The target is L30e, a protein of the large (50S) ribosomal subunit of archaea.

Target sequence: MSESKSKMTLLNQNLRVLVKTGKIVMGEKNVLRNLRTGQVKLLILAGNMPAAKKAEVLHQVSLQNRKVEVFSYPGSSIDLGNQAGRPHMVSAIAVEQAGDSKILDVVKEFS

The binder is a nanobody, numbered sequentially along its chain, starting from: DVQLQASGGGSVQAGGSLRLSCVASQNISSFSFMGWYRQVPGSQRERVALISDDIIIYAGSVEGRFTISRDNAKNSIYLQMNNLKPEDSAVYYCRALRGREYWGQGTQVTVSS

The site is mostly helical, with the target's E3, S6, K7 and L10 on one side and K102, D105, V106, E109 and F110 on the other. The structures here are models, so read every effect on binding as a prediction, not a measurement. Each variant is compared with the template, the best design so far.

What happens with D to N at position 53, I to V at 57 and E to D at 101? The binder's D53 forms a salt bridge with the target's K102, I57 rests against E3, S6, K7 and F110, and E101 has no steady partner. Predicted binding is greatly reduced, with no reliable pose. Losing a charge pair and shortening a packing side chain could both contribute.

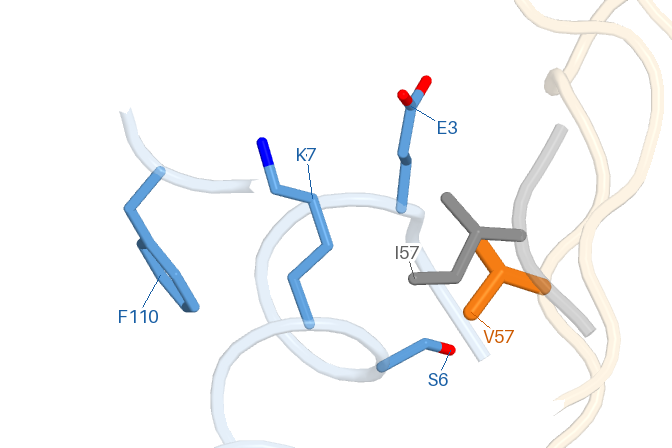
I to V at position 57 near the target's E3, S6, K7 and F110, with the old side chain gray, the new one orange and target residues blue. Each close-up shows one of several predicted models, with close polar atoms joined by dashes; the text follows the consensus of the predictions, so the two can differ.

How does F to H at position 33 fare alongside L to N at 97? F33, in CDR1, lies across the target's L10, D105, V106, E109 and F110, while L97, in CDR3, leans on D105. The modelled interaction gets much weaker, and its geometry becomes uncertain. Both replacements are polar and probably cover nonpolar surface poorly.

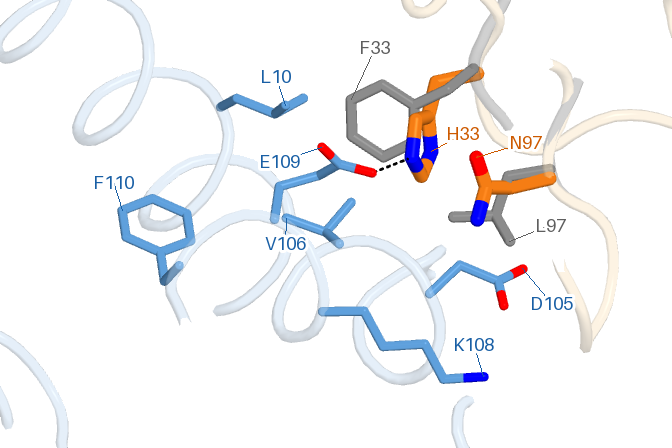
F to H at 33 and L to N at 97, with the target's L10, D105, V106, E109 and F110.

What about F to E at position 31, S to T at 32 and S to I at 52? F31 grazes the target's K102, S32 touches K102 and hydrogen-bonds to D105, and S52 meets L10. This variant ranks far lower and has no dependable placement. Branched side chains may crowd spaces that serine fits.

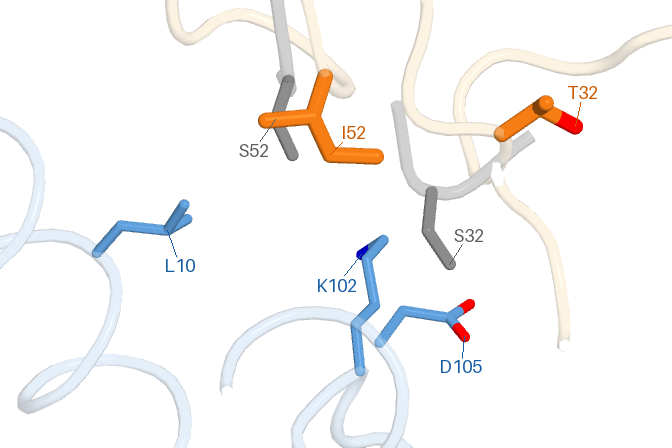
S to I at 52 and S to T at 32, beside the target's L10, K102 and D105.

And S to I at position 52 with L to G at 97? The original residues contact the target's L10 and D105, respectively. Predicted binding is reduced, again without a clear pose. Isoleucine at 52 is a recurring suspect, but glycine also removes the side chain that covered D105.

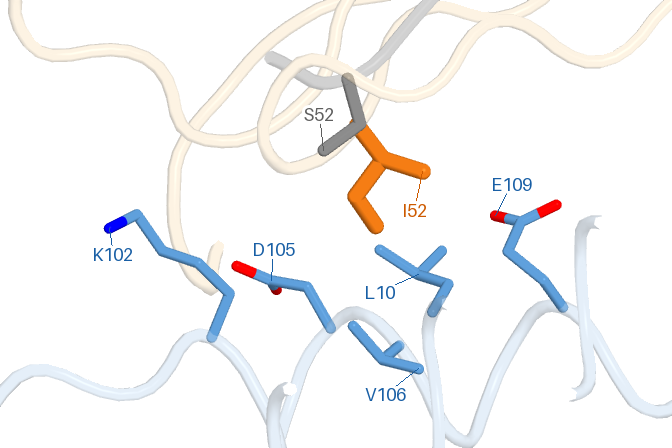
S to I at 52 among the target's L10, K102, V106 and E109.

What follows from I to L at position 57 and G to P at 99? I57 sits against the target's E3, S6, K7 and F110, and G99 makes backbone hydrogen bonds to D105 and K108. The pair is expected to reduce affinity sharply, and no convincing complex emerges. Proline lacks a backbone NH and restricts loop shape, which could disrupt those bonds.

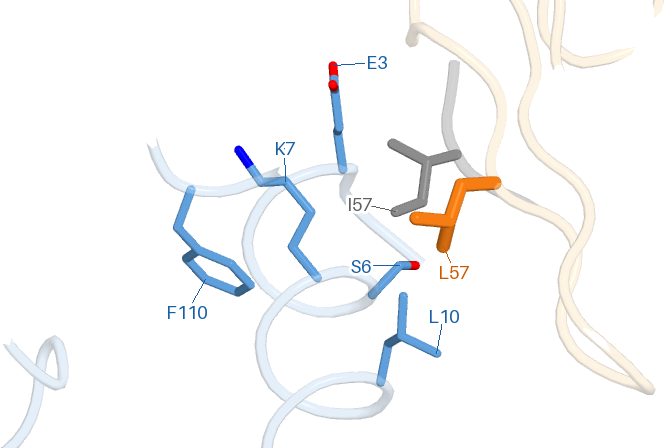
I to L at 57, near the target's E3, S6, K7 and F110.

How about F to Y at position 31 and F to L at 33? F31 only brushes the target's K102, whereas F33 spans the patch from L10 to F110. Predicted binding is essentially unchanged, so the template stays. Y31 remains peripheral, and L33 keeps D105, V106 and E109 but loses L10 and F110. The binder's I57 also loses F110. Position 33 apparently does not require a ring.

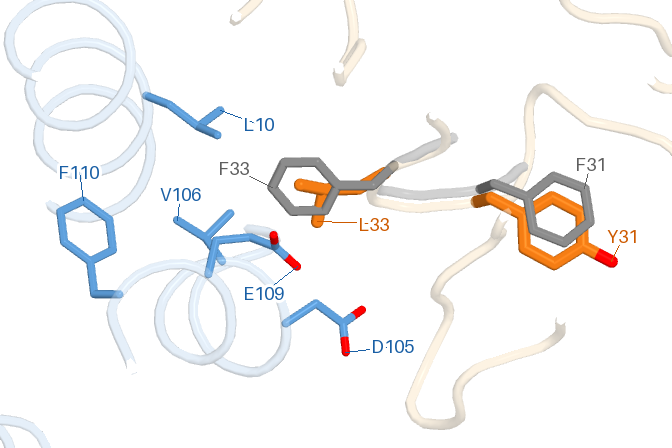
F to L at 33 and F to Y at 31, with the target's L10, D105, V106, E109 and F110.

What do S to Y at position 32 and R to G at 95 do? S32 hydrogen-bonds to the target's D105, and R95 pairs with E109. The variant ranks much lower, with its pose unresolved. Glycine cannot make the salt bridge, and tyrosine may be too long for its place.

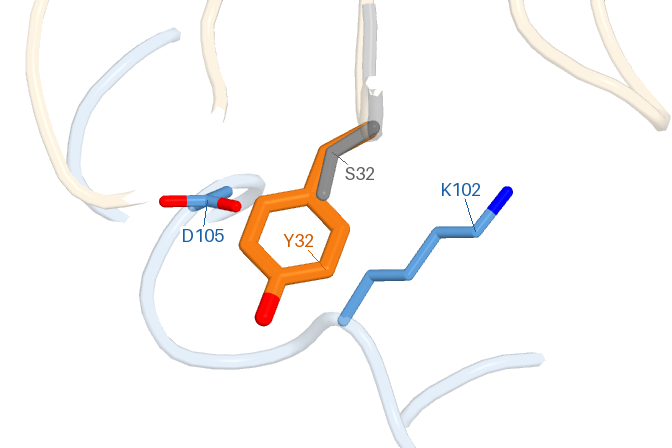
S to Y at 32, overlaid on the template's pose near the target's K102 and D105.

What if CDR3 takes R to N at position 95, L to K at 97 and G to D at 99? These residues supply the bridge to the target's E109, packing on D105, and backbone bonds to D105 and K108. The modelled interaction weakens greatly, leaving no trustworthy arrangement. Removing one positive charge and adding an acid near D105 plausibly suits this acidic stretch poorly.

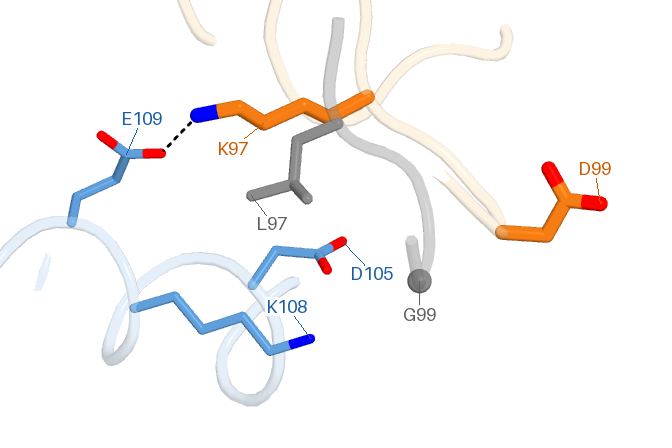
L to K at 97 and G to D at 99, beside the target's D105, K108 and E109.

Where do F to N at position 33 and S to Y at 52 lead? Both original residues touch the target's L10, and F33 also covers the surface around V106. Predicted binding falls steeply, and the binder finds no definite position. Asparagine probably offers too little nonpolar surface, while tyrosine may crowd L10.

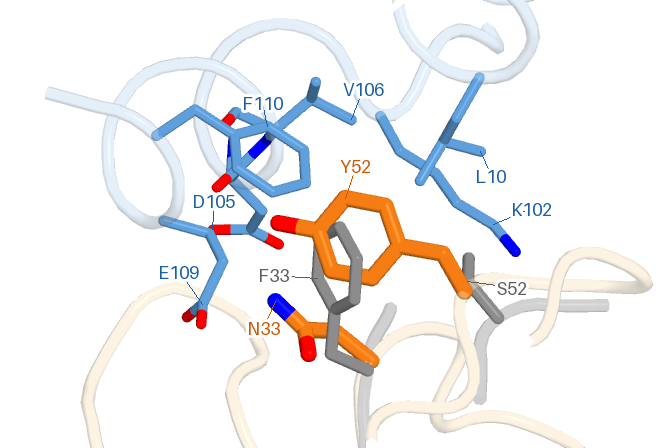
S to Y at 52 and F to N at 33, overlaid on the template's pose by the target's L10, V106 and F110.

How does I to L at position 57 behave with R to G at 100? I57 contacts the target's first helix and F110, while R100 has no consistent contact. The variant ranks far lower and lacks a credible pose. Leucine at 57 has now accompanied a large drop twice, hinting that branching matters, although glycine could also loosen CDR3.

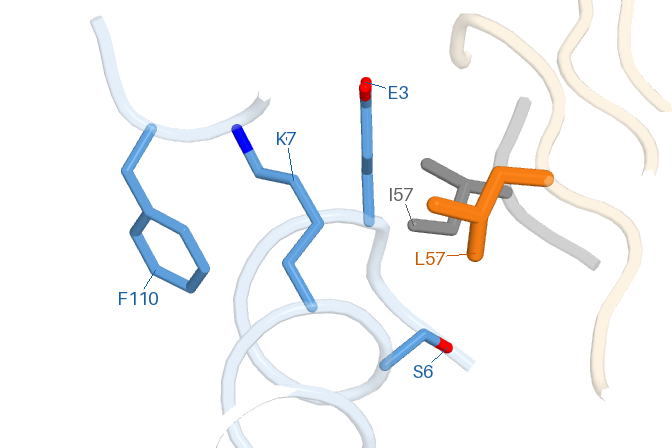
I to L at 57, facing the target's E3, S6, K7 and F110.

What comes of S to H at position 32 and I to N at 56? S32 touches the target's K102 and hydrogen-bonds to D105, while I56 skims S6. Predicted binding is improved, and this variant becomes the template. H32 keeps serine's contacts, N56 stays marginal, and the binder's I55 now reaches T9. A small shift in CDR2 may help, but the substitutions cannot be credited separately.

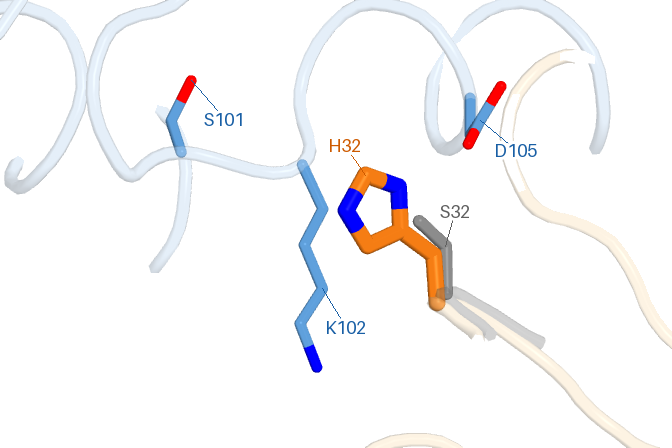
S to H at 32, next to the target's S101, K102 and D105.

What is the effect of I to M at position 57 with R to E at 95? I57 nestles by the target's K7 and F110, and R95 bridges to E109. Expected affinity drops sharply, and the pose is uncertain. Charge reversal likely turns attraction to E109 into repulsion, obscuring methionine's own effect.

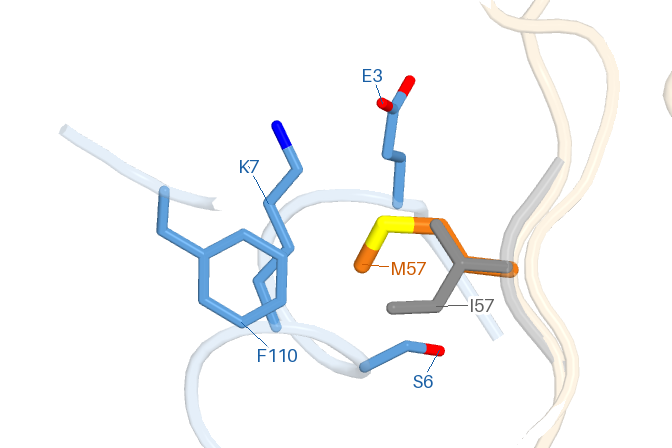
I to M at 57, overlaid on the template's pose near the target's E3, S6, K7 and F110.

How do F to M at position 33 and S to G at 52 compare? F33 now contacts the target's L10, D105, V106 and E109, and S52 touches L10. The modelled interaction is far weaker, with no settled pose. Both substitutions add flexibility, which may destabilize the surface facing L10.

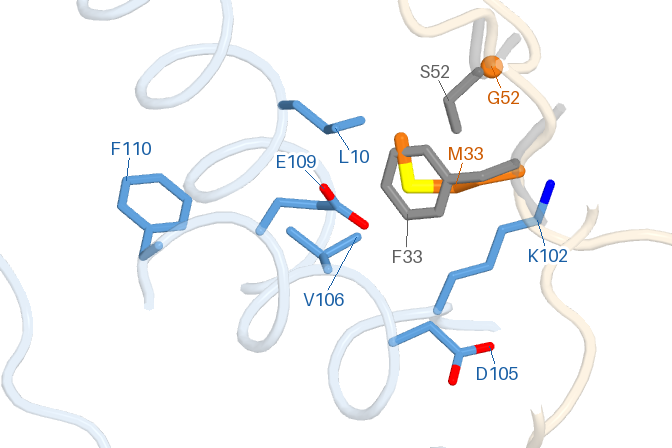
F to M at 33 and S to G at 52, with the target's L10, D105, V106 and E109.

What if CDR2 receives L to R at position 50, D to E at 53 and I to Y at 55? L50 rests on the target's E109, D53 pairs with K102, and I55 touches T9 and L10. The variant ranks much lower and cannot be placed reliably. All three side chains grow, so crowding may outweigh any attraction between arginine and E109.

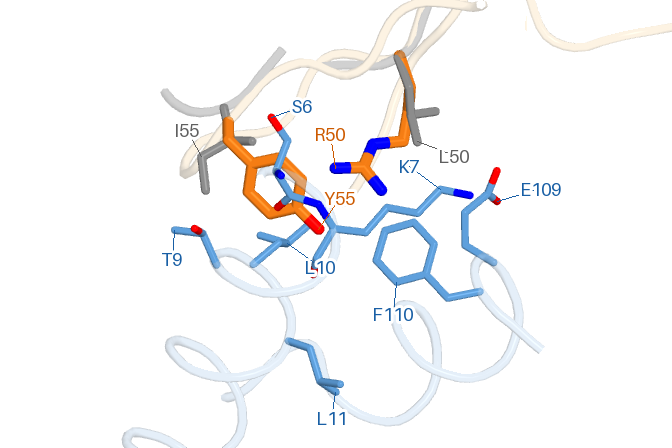
I to Y at 55 and L to R at 50, overlaid on the template's pose by the target's T9, L10 and E109.

What results from L to M at position 50, L to V at 97 and R to N at 98? L50 meets the target's E109, L97 leans on D105, and R98 scarcely reaches D105. The combination is expected to enhance affinity and becomes the template. M50 adds contact with F110, while V97 and N98 behave like their predecessors. The binder's F33 loses L10, and I57 loses E3. Methionine's reach may help, though it is not tested alone.

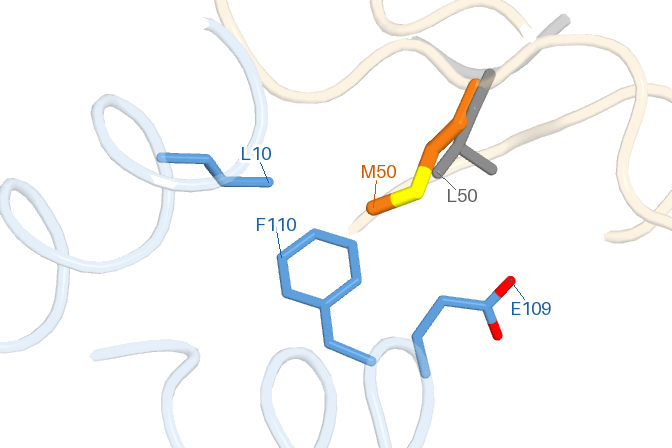
L to M at 50, beside the target's L10, E109 and F110.

And N to A at position 56 with V to H at 97? N56 is at the fringe of the target's S6, and V97 sits against D105. Predicted binding is strongly reduced. A56 and H97 keep the same partners, so the contacts do not explain the drop.

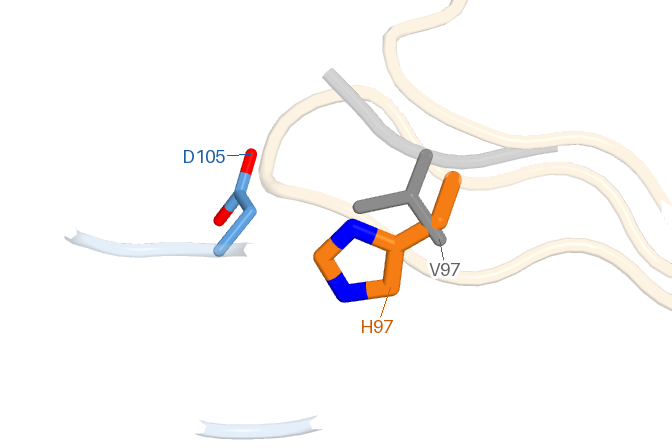
V to H at 97, next to the target's D105.

What happens with R to K at position 95 and E to D at 101? R95 forms a salt bridge with the target's E109, while E101 makes no lasting contact. The modelled interaction gets stronger, and both substitutions are kept. K95 preserves the bridge and D101 still has no steady partner. The binder's Y37 now packs against E109, and I57 against L10, suggesting a slightly closer fit.

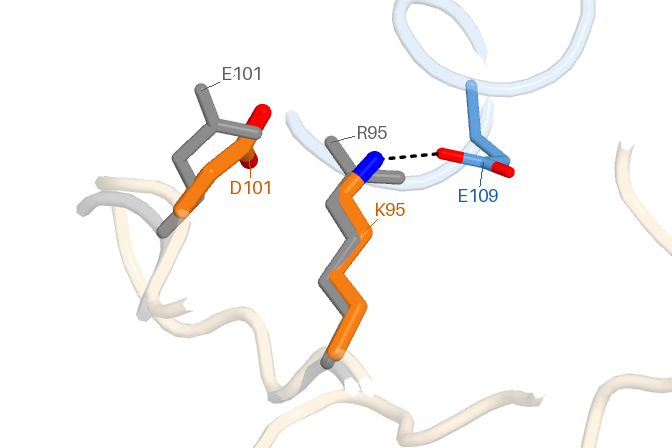
R to K at 95 and E to D at 101, with the target's E109.

This last variant is the best overall. It carries H32, M50, N56, K95, V97, N98 and D101, and ranks far above the start, with a confidently modelled interface.

Final sequence: DVQLQASGGGSVQAGGSLRLSCVASQNISSFHFMGWYRQVPGSQRERVAMISDDINIYAGSVEGRFTISRDNAKNSIYLQMNNLKPEDSAVYYCKAVNGRDYWGQGTQVTVSS

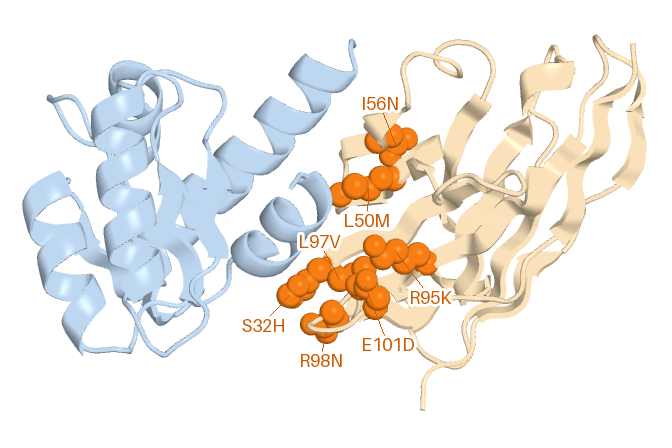
The final complex, with the target pale blue, the binder pale orange and substituted side chains as orange spheres.

The predictions favor a binder that surrounds the target's E109 with positive charges at 47 and 95 and a hydrogen bond from Y37. They favor serine or histidine at 32 and glycine at 99 for hydrogen bonding to D105, and aspartate at 53 opposite K102. Nonpolar side chains complete the fit: phenylalanine or leucine at 33, methionine or leucine at 50, isoleucine at 55 and 57 near the target's L10, and valine or leucine at 97.

The lower-ranked variants argue against losing the positive charge at 95, placing polar residues at 33 or 97, putting proline at 99, or replacing S52 or I57. Every substitution comes in company, so these preferences remain inferences.